# Side-chain replacements in a minibinder against an SCP-like protein

Our target was an SCP-like extracellular protein from Terriglobia, possibly a single domain of it: MRRGLAAALLMMLSAAGARPAGELSALARDMLAAHNAVRKNVGLRPLTWSDKLATFAQSWADTLLKRGQFSHRPNSGYGENLFELQGGSATPDDVVHDWASESLDYDYPSNRCRSVCGHYTQIVWRGTVEVGCAVARGGGREVWVCEYSPPGNIVGQKPY

We began with this 88-residue minibinder: MISEKSEKLIEKILKSGFKNPFNFEEPEKIVEKAIENMSIEELEDAEIRVKRMLKKIPEYSSSLEAIDKRFKLRLLLHVIRKELEKRR

Modelled complex:
Amino acid sequence: MRRGLAAALLMMLSAAGARPAGELSALARDMLAAHNAVRKNVGLRPLTWSDKLATFAQSWADTLLKRGQFSHRPNSGYGENLFELQGGSATPDDVVHDWASESLDYDYPSNRCRSVCGHYTQIVWRGTVEVGCAVARGGGREVWVCEYSPPGNIVGQKPY
Amino acid sequence: MISEKSEKLIEKILKSGFKNPFNFEEPEKIVEKAIENMSIEELEDAEIRVKRMLKKIPEYSSSLEAIDKRFKLRLLLHVIRKELEKRR
Repeated sequence: MRRGLAAALLMMLSAAGARPAGELSALARDMLAAHNAVRKNVGLRPLTWSDKLATFAQSWADTLLKRGQFSHRPNSGYGENLFELQGGSATPDDVVHDWASESLDYDYPSNRCRSVCGHYTQIVWRGTVEVGCAVARGGGREVWVCEYSPPGNIVGQKPY
Repeated sequence: MISEKSEKLIEKILKSGFKNPFNFEEPEKIVEKAIENMSIEELEDAEIRVKRMLKKIPEYSSSLEAIDKRFKLRLLLHVIRKELEKRR
């Protein structure tokens, strides 16, 4: 029967405890789309999503929230962008917009930054191929973490 | 008054709404039009005021309201600097 066949196909795609290949959560889909919108503006290939990096990001976001801290994960070997919100609820577009707005302070010809540009330059890092992100929420605070592989922001190199 | 023009410019841009979070060209054109008839002295005053305001907003975290304000001030500063570079 069509219902039985559709269920069998969905079960193949949704093997026990695993998401179907190519299916992303709303957070993952929207974070990835926002990153790739920014990358498209400068002619870069799109990033792909990494569940491994997202799990890694979730662990750090949870730690930062629990400890009331806001700092980069030590010795991770990945690129990392952090965002903190006090009050309200951010969307993926809010988070990536804030990071990408650093492009207004970034001078590509000279590779110089007027203030802080490292979130933007990581988003548009040519050598980076995967991203995974997470958010931790509690006590009116949100902590968003994205992890990137290979890491970007190599000193002395332009992002693209 | 120079300060009044700078304050009105900043207030106007902070009240503006921009819908596409990743299209900076349209917001830039709006700011370019808003400053096109301002003198070098008025733009220099606005630059100082915007820099001072930005310094008071945390660069990495805030409320959504502060994030929107930070974007608009960065945008305003960016366009003012471009215009001053053209004129100098």

The site on the target combined a helical surface (A34 to N41 and D93 to D105), a strand (F83 to Q86) and nearby loops. The binder met it with a loop around F22, another around S62, and helix 4, running through L64, F71 and H78.

All structures here were computed, so every effect on binding is a prediction rather than a measurement. Each step was compared with the reference, the best design up to that point, initially the starting sequence.

## S63V, R70F and L75M

With S63V, R70F and L75M, predicted affinity fell sharply. The binder's R70 had formed a salt bridge with target D98, and phenylalanine found no lasting partner there. V63 only grazed the target strand, as serine had, and M75 still lay against target L104. The lost charge pair seemed the likeliest cause, although binder E59 and Y60 also lost contacts. The reference stayed.

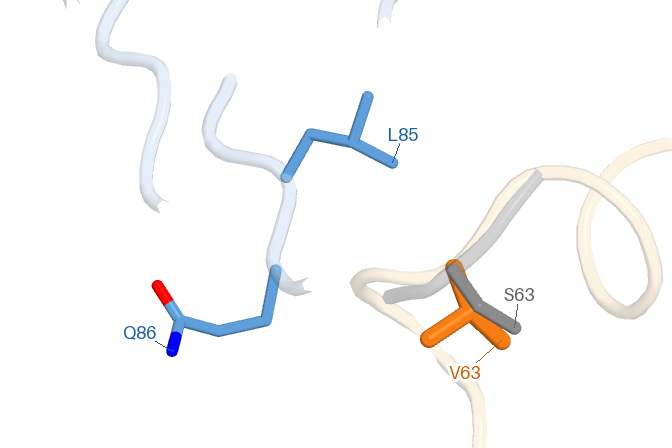
S63V beside target L85 and Q86, with the old side chain gray, the new one orange and target residues blue. Throughout, dashed lines are the polar contacts of just the one model drawn; the text goes by what most predictions agree on, which may be fewer bonds.

## E59P, L64M and I67F

The combination of E59P, L64M and I67F underperformed in silico. In helix 4, M64 kept leucine's partners, and F67 added target L85 to isoleucine's F83 and D98. In the loop, proline gave up glutamate's contact with target V116. The contacts offered no clear explanation for the decline, and the variant was dropped.

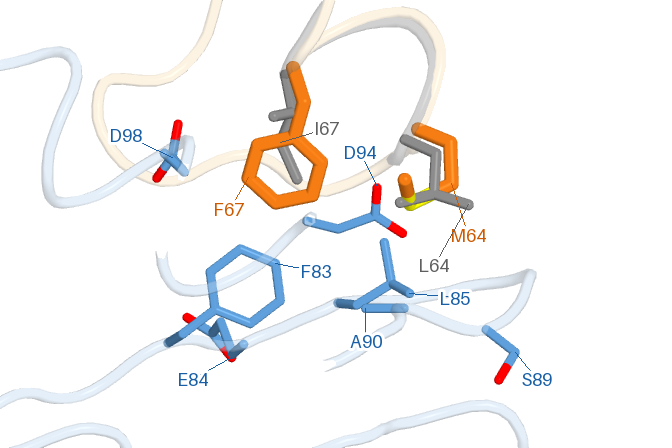
L64M and I67F near target F83, L85, A90, D94 and D98.

## F24Q and Y60L

Together, F24Q and Y60L were predicted to be strongly deleterious. The binder's F24 had rested on target A100 and S101; glutamine instead hydrogen-bonded to S103. Y60 had reached target F70 and H119, whereas leucine held neither. One polar bond probably could not repay the loss of both rings' packing, and we kept the reference.

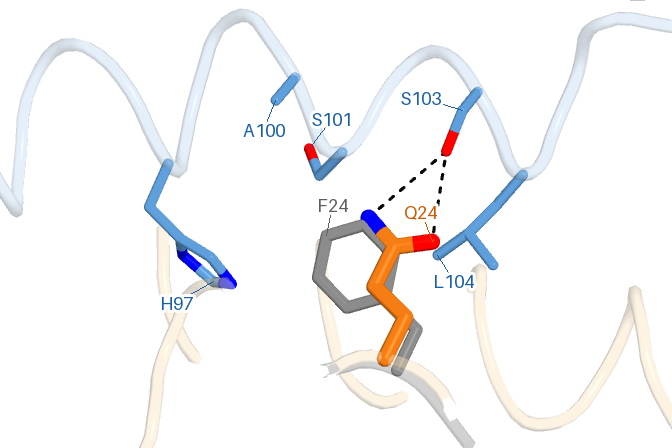
F24Q with target A100, S101 and S103.

## P21Y, L75A and H78F

A variant carrying P21Y, L75A and H78F scored far below the reference. Tyrosine still touched target H97, but lost proline's backbone hydrogen bond to it and the contact with D93. Around target L104, the short A75 hardly reached, F78 lacked histidine's hydrogen bond to the backbone, and binder F71 lost contact. Both ends of the interface seemed to loosen, and nothing was retained.

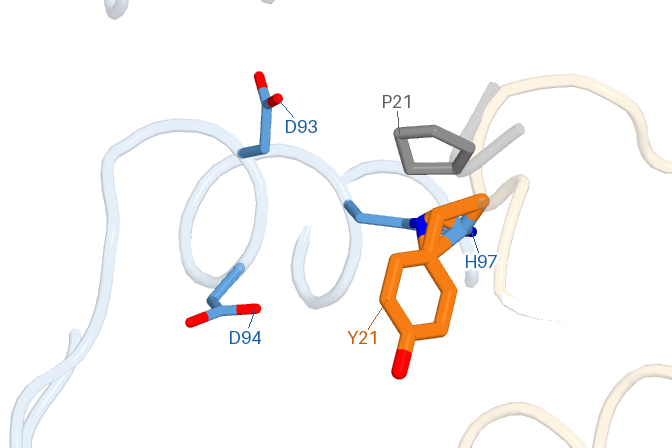
P21Y beside target D93, D94 and H97.

## E59V and R74P

Predicted affinity dropped steeply with E59V and R74P. The binder's R74 had hydrogen-bonded to target S101, leaned on L104 and paired with D105. Proline kept only a faint touch on L104 and, lacking an amide hydrogen, may also have distorted helix 4. V59 lost target V116. The reference was unchanged.

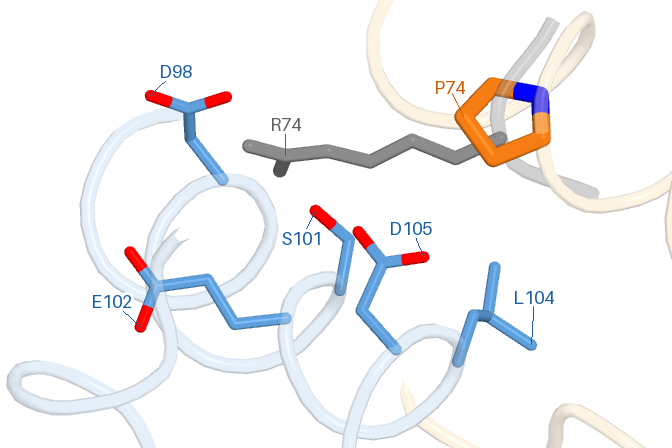
R74P facing target S101, L104 and D105.

## E59D, R70A and R74E

The set E59D, R70A and R74E underperformed badly in silico, with no reliable bound arrangement to inspect. It shortened the loop side chain at 59 and removed the arginines paired with target D98 and D105. Glutamate at 74 would presumably have been repelled by that acidic surface. We carried none forward.

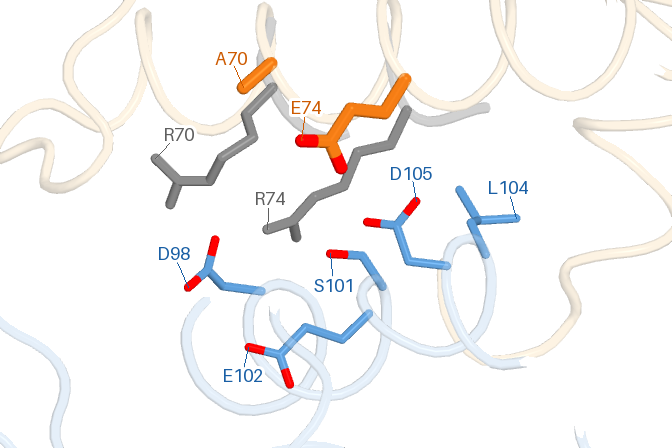
R74E and R70A with target D98, S101, E102 and D105.

## S61D and F71E

Introducing S61D and F71E was predicted to be highly deleterious, and the binder's placement became uncertain. Its F71 had covered target H97, S101 and L104, a patch where a carboxylate would probably be costly to bury. Aspartate at 61 would also have approached target E84, another negative charge. The reference stood.

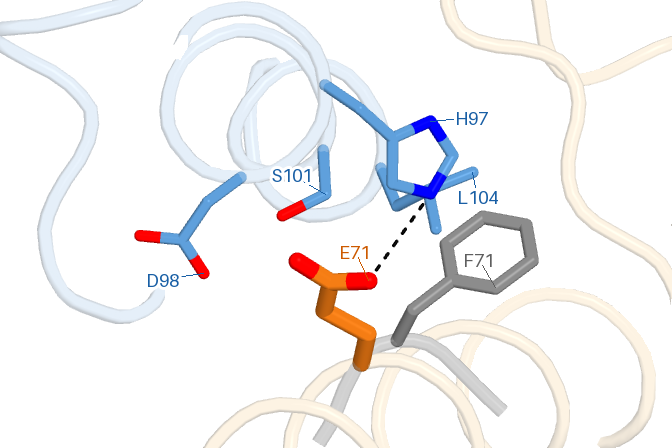
F71E near target H97, S101 and L104.

## L64S, F71N and L75F

With L64S, F71N and L75F, the design scored well below the reference and was discarded. No trustworthy complex emerged. Small polar groups had replaced the leucine against target L85, A90 and D94 and the ring at 71, plausibly stripping helix 4 of hydrophobic grip. The effect of the bulkier residue at 75, formerly against target L104, could not be separated.

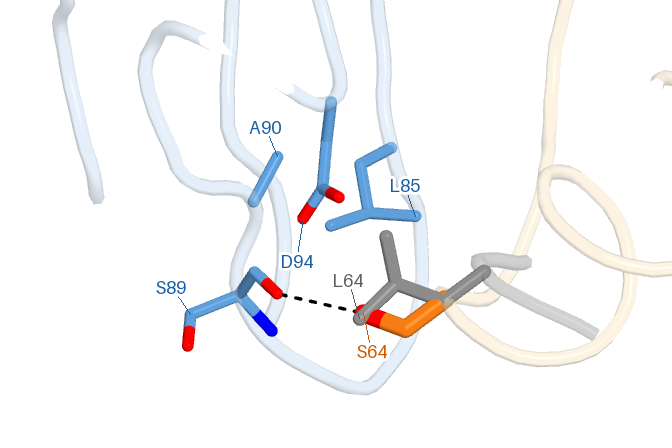
L64S with target L85, S89, A90 and D94.

## F24N, F71D and R74Q

Predicted affinity also fell heavily for F24N, F71D and R74Q, again without a dependable binding geometry. All three original side chains had converged on target S101. Removing both rings and the charge that paired with target D105 likely dismantled that cluster, so the reference remained.

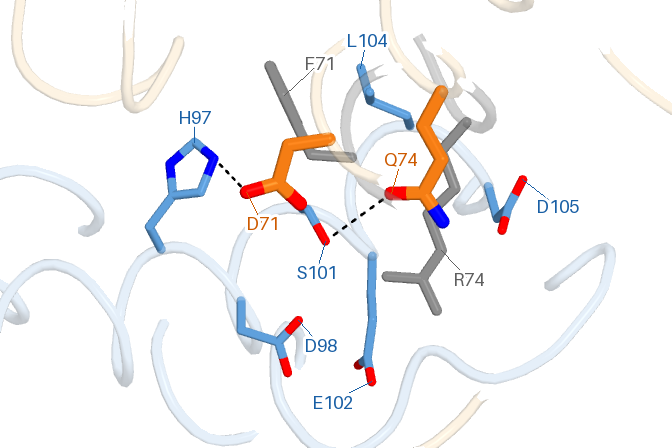
R74Q and F71D near target H97, S101, L104 and D105.

## S61A and F71L

The pair S61A and F71L underperformed in silico and was set aside. Leucine preserved the contacts with target H97 and S101 but missed L104, which binder F24 now touched. A61 settled against target E84. The decline was milder than in variants with polar residues at 71, suggesting that leucine partly substituted for the ring, though the accompanying replacements differed.

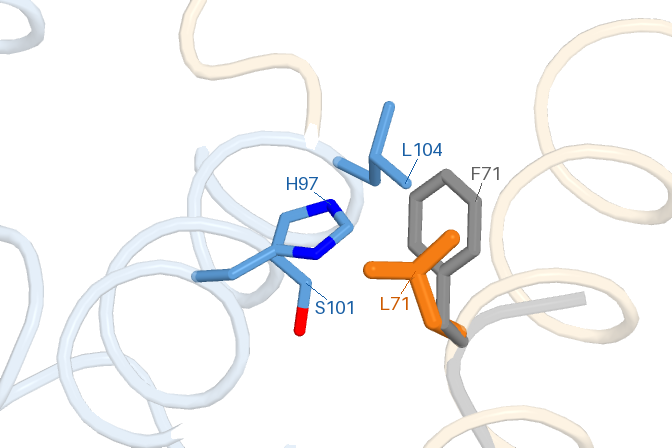
F71L beside target H97, S101 and L104.

## N20E and I67S

Predicted affinity rose with N20E and I67S. The binder's I67 had lain against target F83 and D98; serine hydrogen-bonded to D98 instead, and a hydroxyl may suit that carboxylate better than a hydrocarbon does. Position 20 had no persistent target contact before or after, though its contribution could not be excluded. Binder F24 also gained target L104. Both replacements entered the new reference.

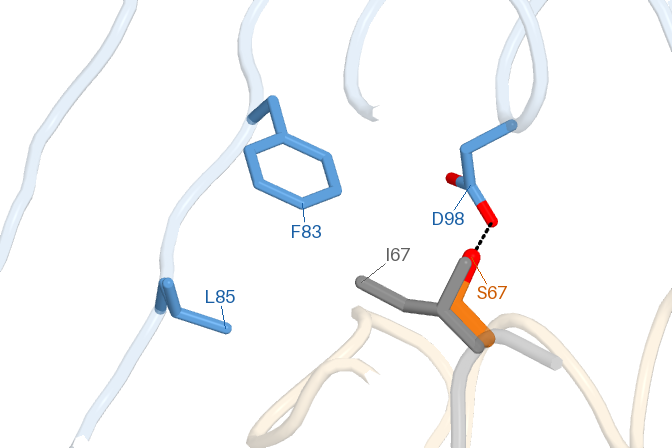
I67S with target F83, L85 and D98.

## P21K, Y60A and S62I

Adding P21K, Y60A and S62I gave a design that outperformed this reference in silico. Lysine kept the backbone hydrogen bond to target H97 and formed a salt bridge with D93, while neighboring binder N23 gained a hydrogen bond to target N41.

In the other loop, I62 nestled against target F83, the ring that I67 had once covered. Its backbone bonded to both E84 and Q86, where serine in the reference had held only Q86. A60 still touched target F70, so tyrosine was not required for that contact. Charge pairing and better strand packing plausibly both helped, and all three replacements were carried forward.

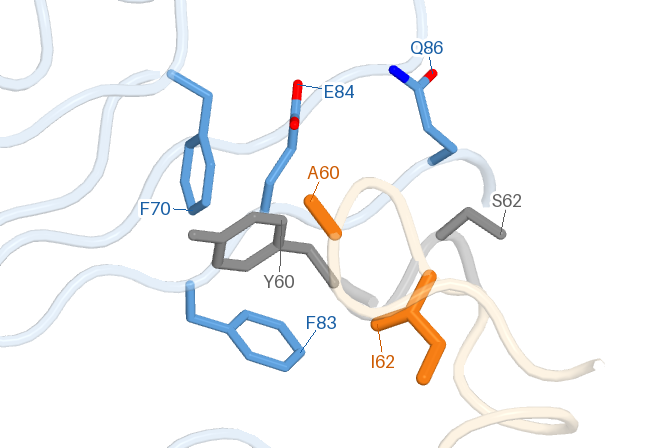
S62I and Y60A with target F70, F83, E84 and Q86.

## E28D and L64V

The shortening replacements E28D and L64V scored below the updated reference and were not kept. Valine retained target A90 and D94 but no longer reached L85, and D28 in helix 2 lost a glancing contact with target L104. Binder K21 and N23 also lost their polar bonds, perhaps because the whole binder sat differently.

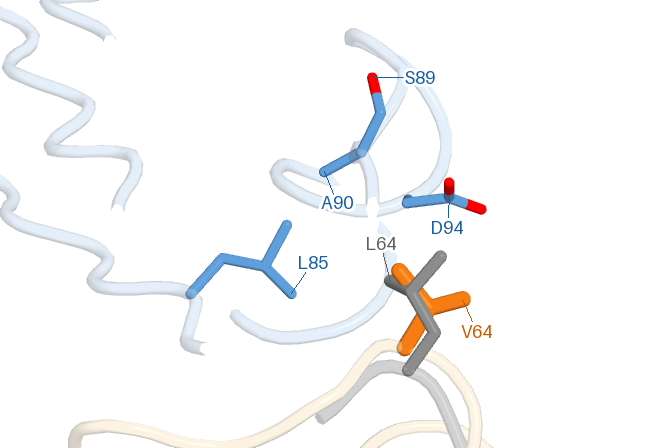
L64V near target L85, A90 and D94.

## E59M and S61R

The pairing of E59M and S61R was predicted to be neutral. Methionine, like glutamate, merely brushed target V116. Serine at 61 had hydrogen-bonded to target E84 and touched Q86; arginine made a salt bridge and a backbone bond with E84 and a hydrogen bond to the G68 backbone. However, it also approached target R141, and repulsion may have offset those gains. We kept the reference.

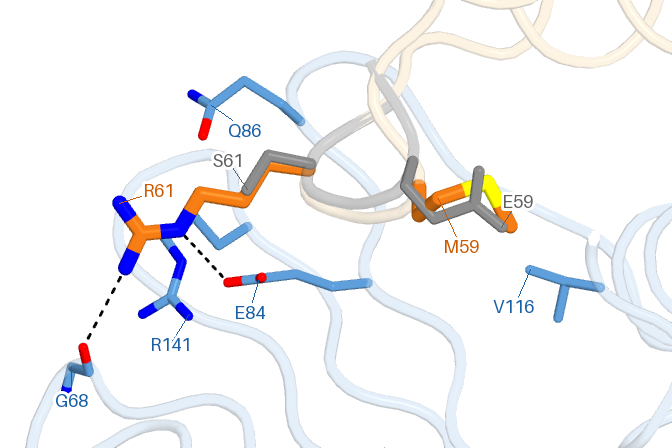
S61R and E59M with target G68, E84, V116 and R141.

## F22S, S63N and R74N

With F22S, S63N and R74N, predicted affinity plunged and the complex could not be modelled convincingly. The binder's F22 had been lodged among target A34, A37, V38, D93, V96 and H97, a largely nonpolar pocket too big for serine to fill. Asparagine at 74 could not reproduce the salt bridge to target D105, while position 63 had been peripheral. Either major loss might have sufficed, and the reference held.

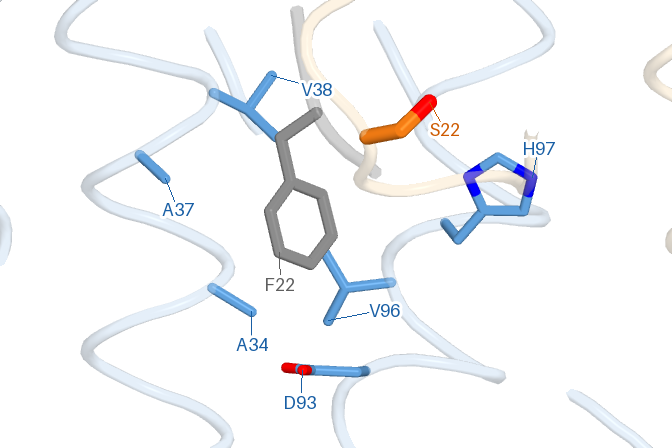
F22S, laid onto the earlier design's pose, among target A34, A37, V38, D93, V96 and H97.

## What this target wants from a binder

The best design overall carried N20E, P21K, Y60A, S62I and I67S. It outperformed the start in silico, with a confidently predicted interface: MISEKSEKLIEKILKSGFKEKFNFEEPEKIVEKAIENMSIEELEDAEIRVKRMLKKIPEASISLEASDKRFKLRLLLHVIRKELEKRR

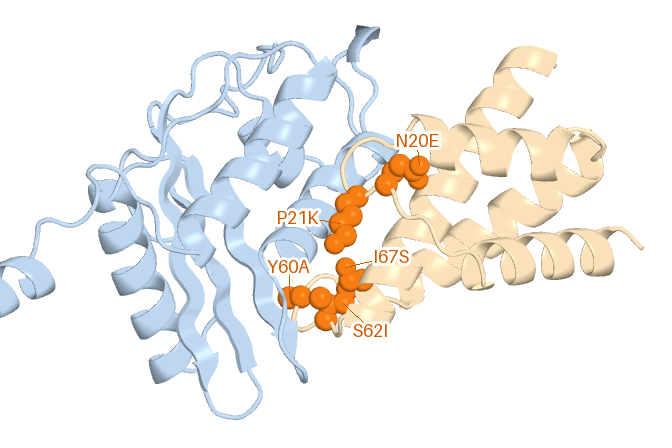
The whole final complex, with the target pale blue, the binder pale orange and side chains that differ from the start as orange spheres.

Because replacements always came in groups, each positional preference remained an inference. The predictions favored large hydrophobic anchors on the binder: F22 between the target's helices, F24 and F71 around target S101 and L104, and L64 reaching target L85. Binder L75 and H78 completed the cover of L104, and I62 combined packing against target F83 with backbone bonds to the strand.

Around those anchors, the predictions favored partners for the target's aspartates: binder K21 for D93, S67 and R70 for D98, and R74 for D105. They disfavored making the anchors small or polar, removing either arginine, and putting acids opposite the target's acidic surface. Extra contacts alone, as R61 showed beside a like charge, did not ensure higher predicted affinity.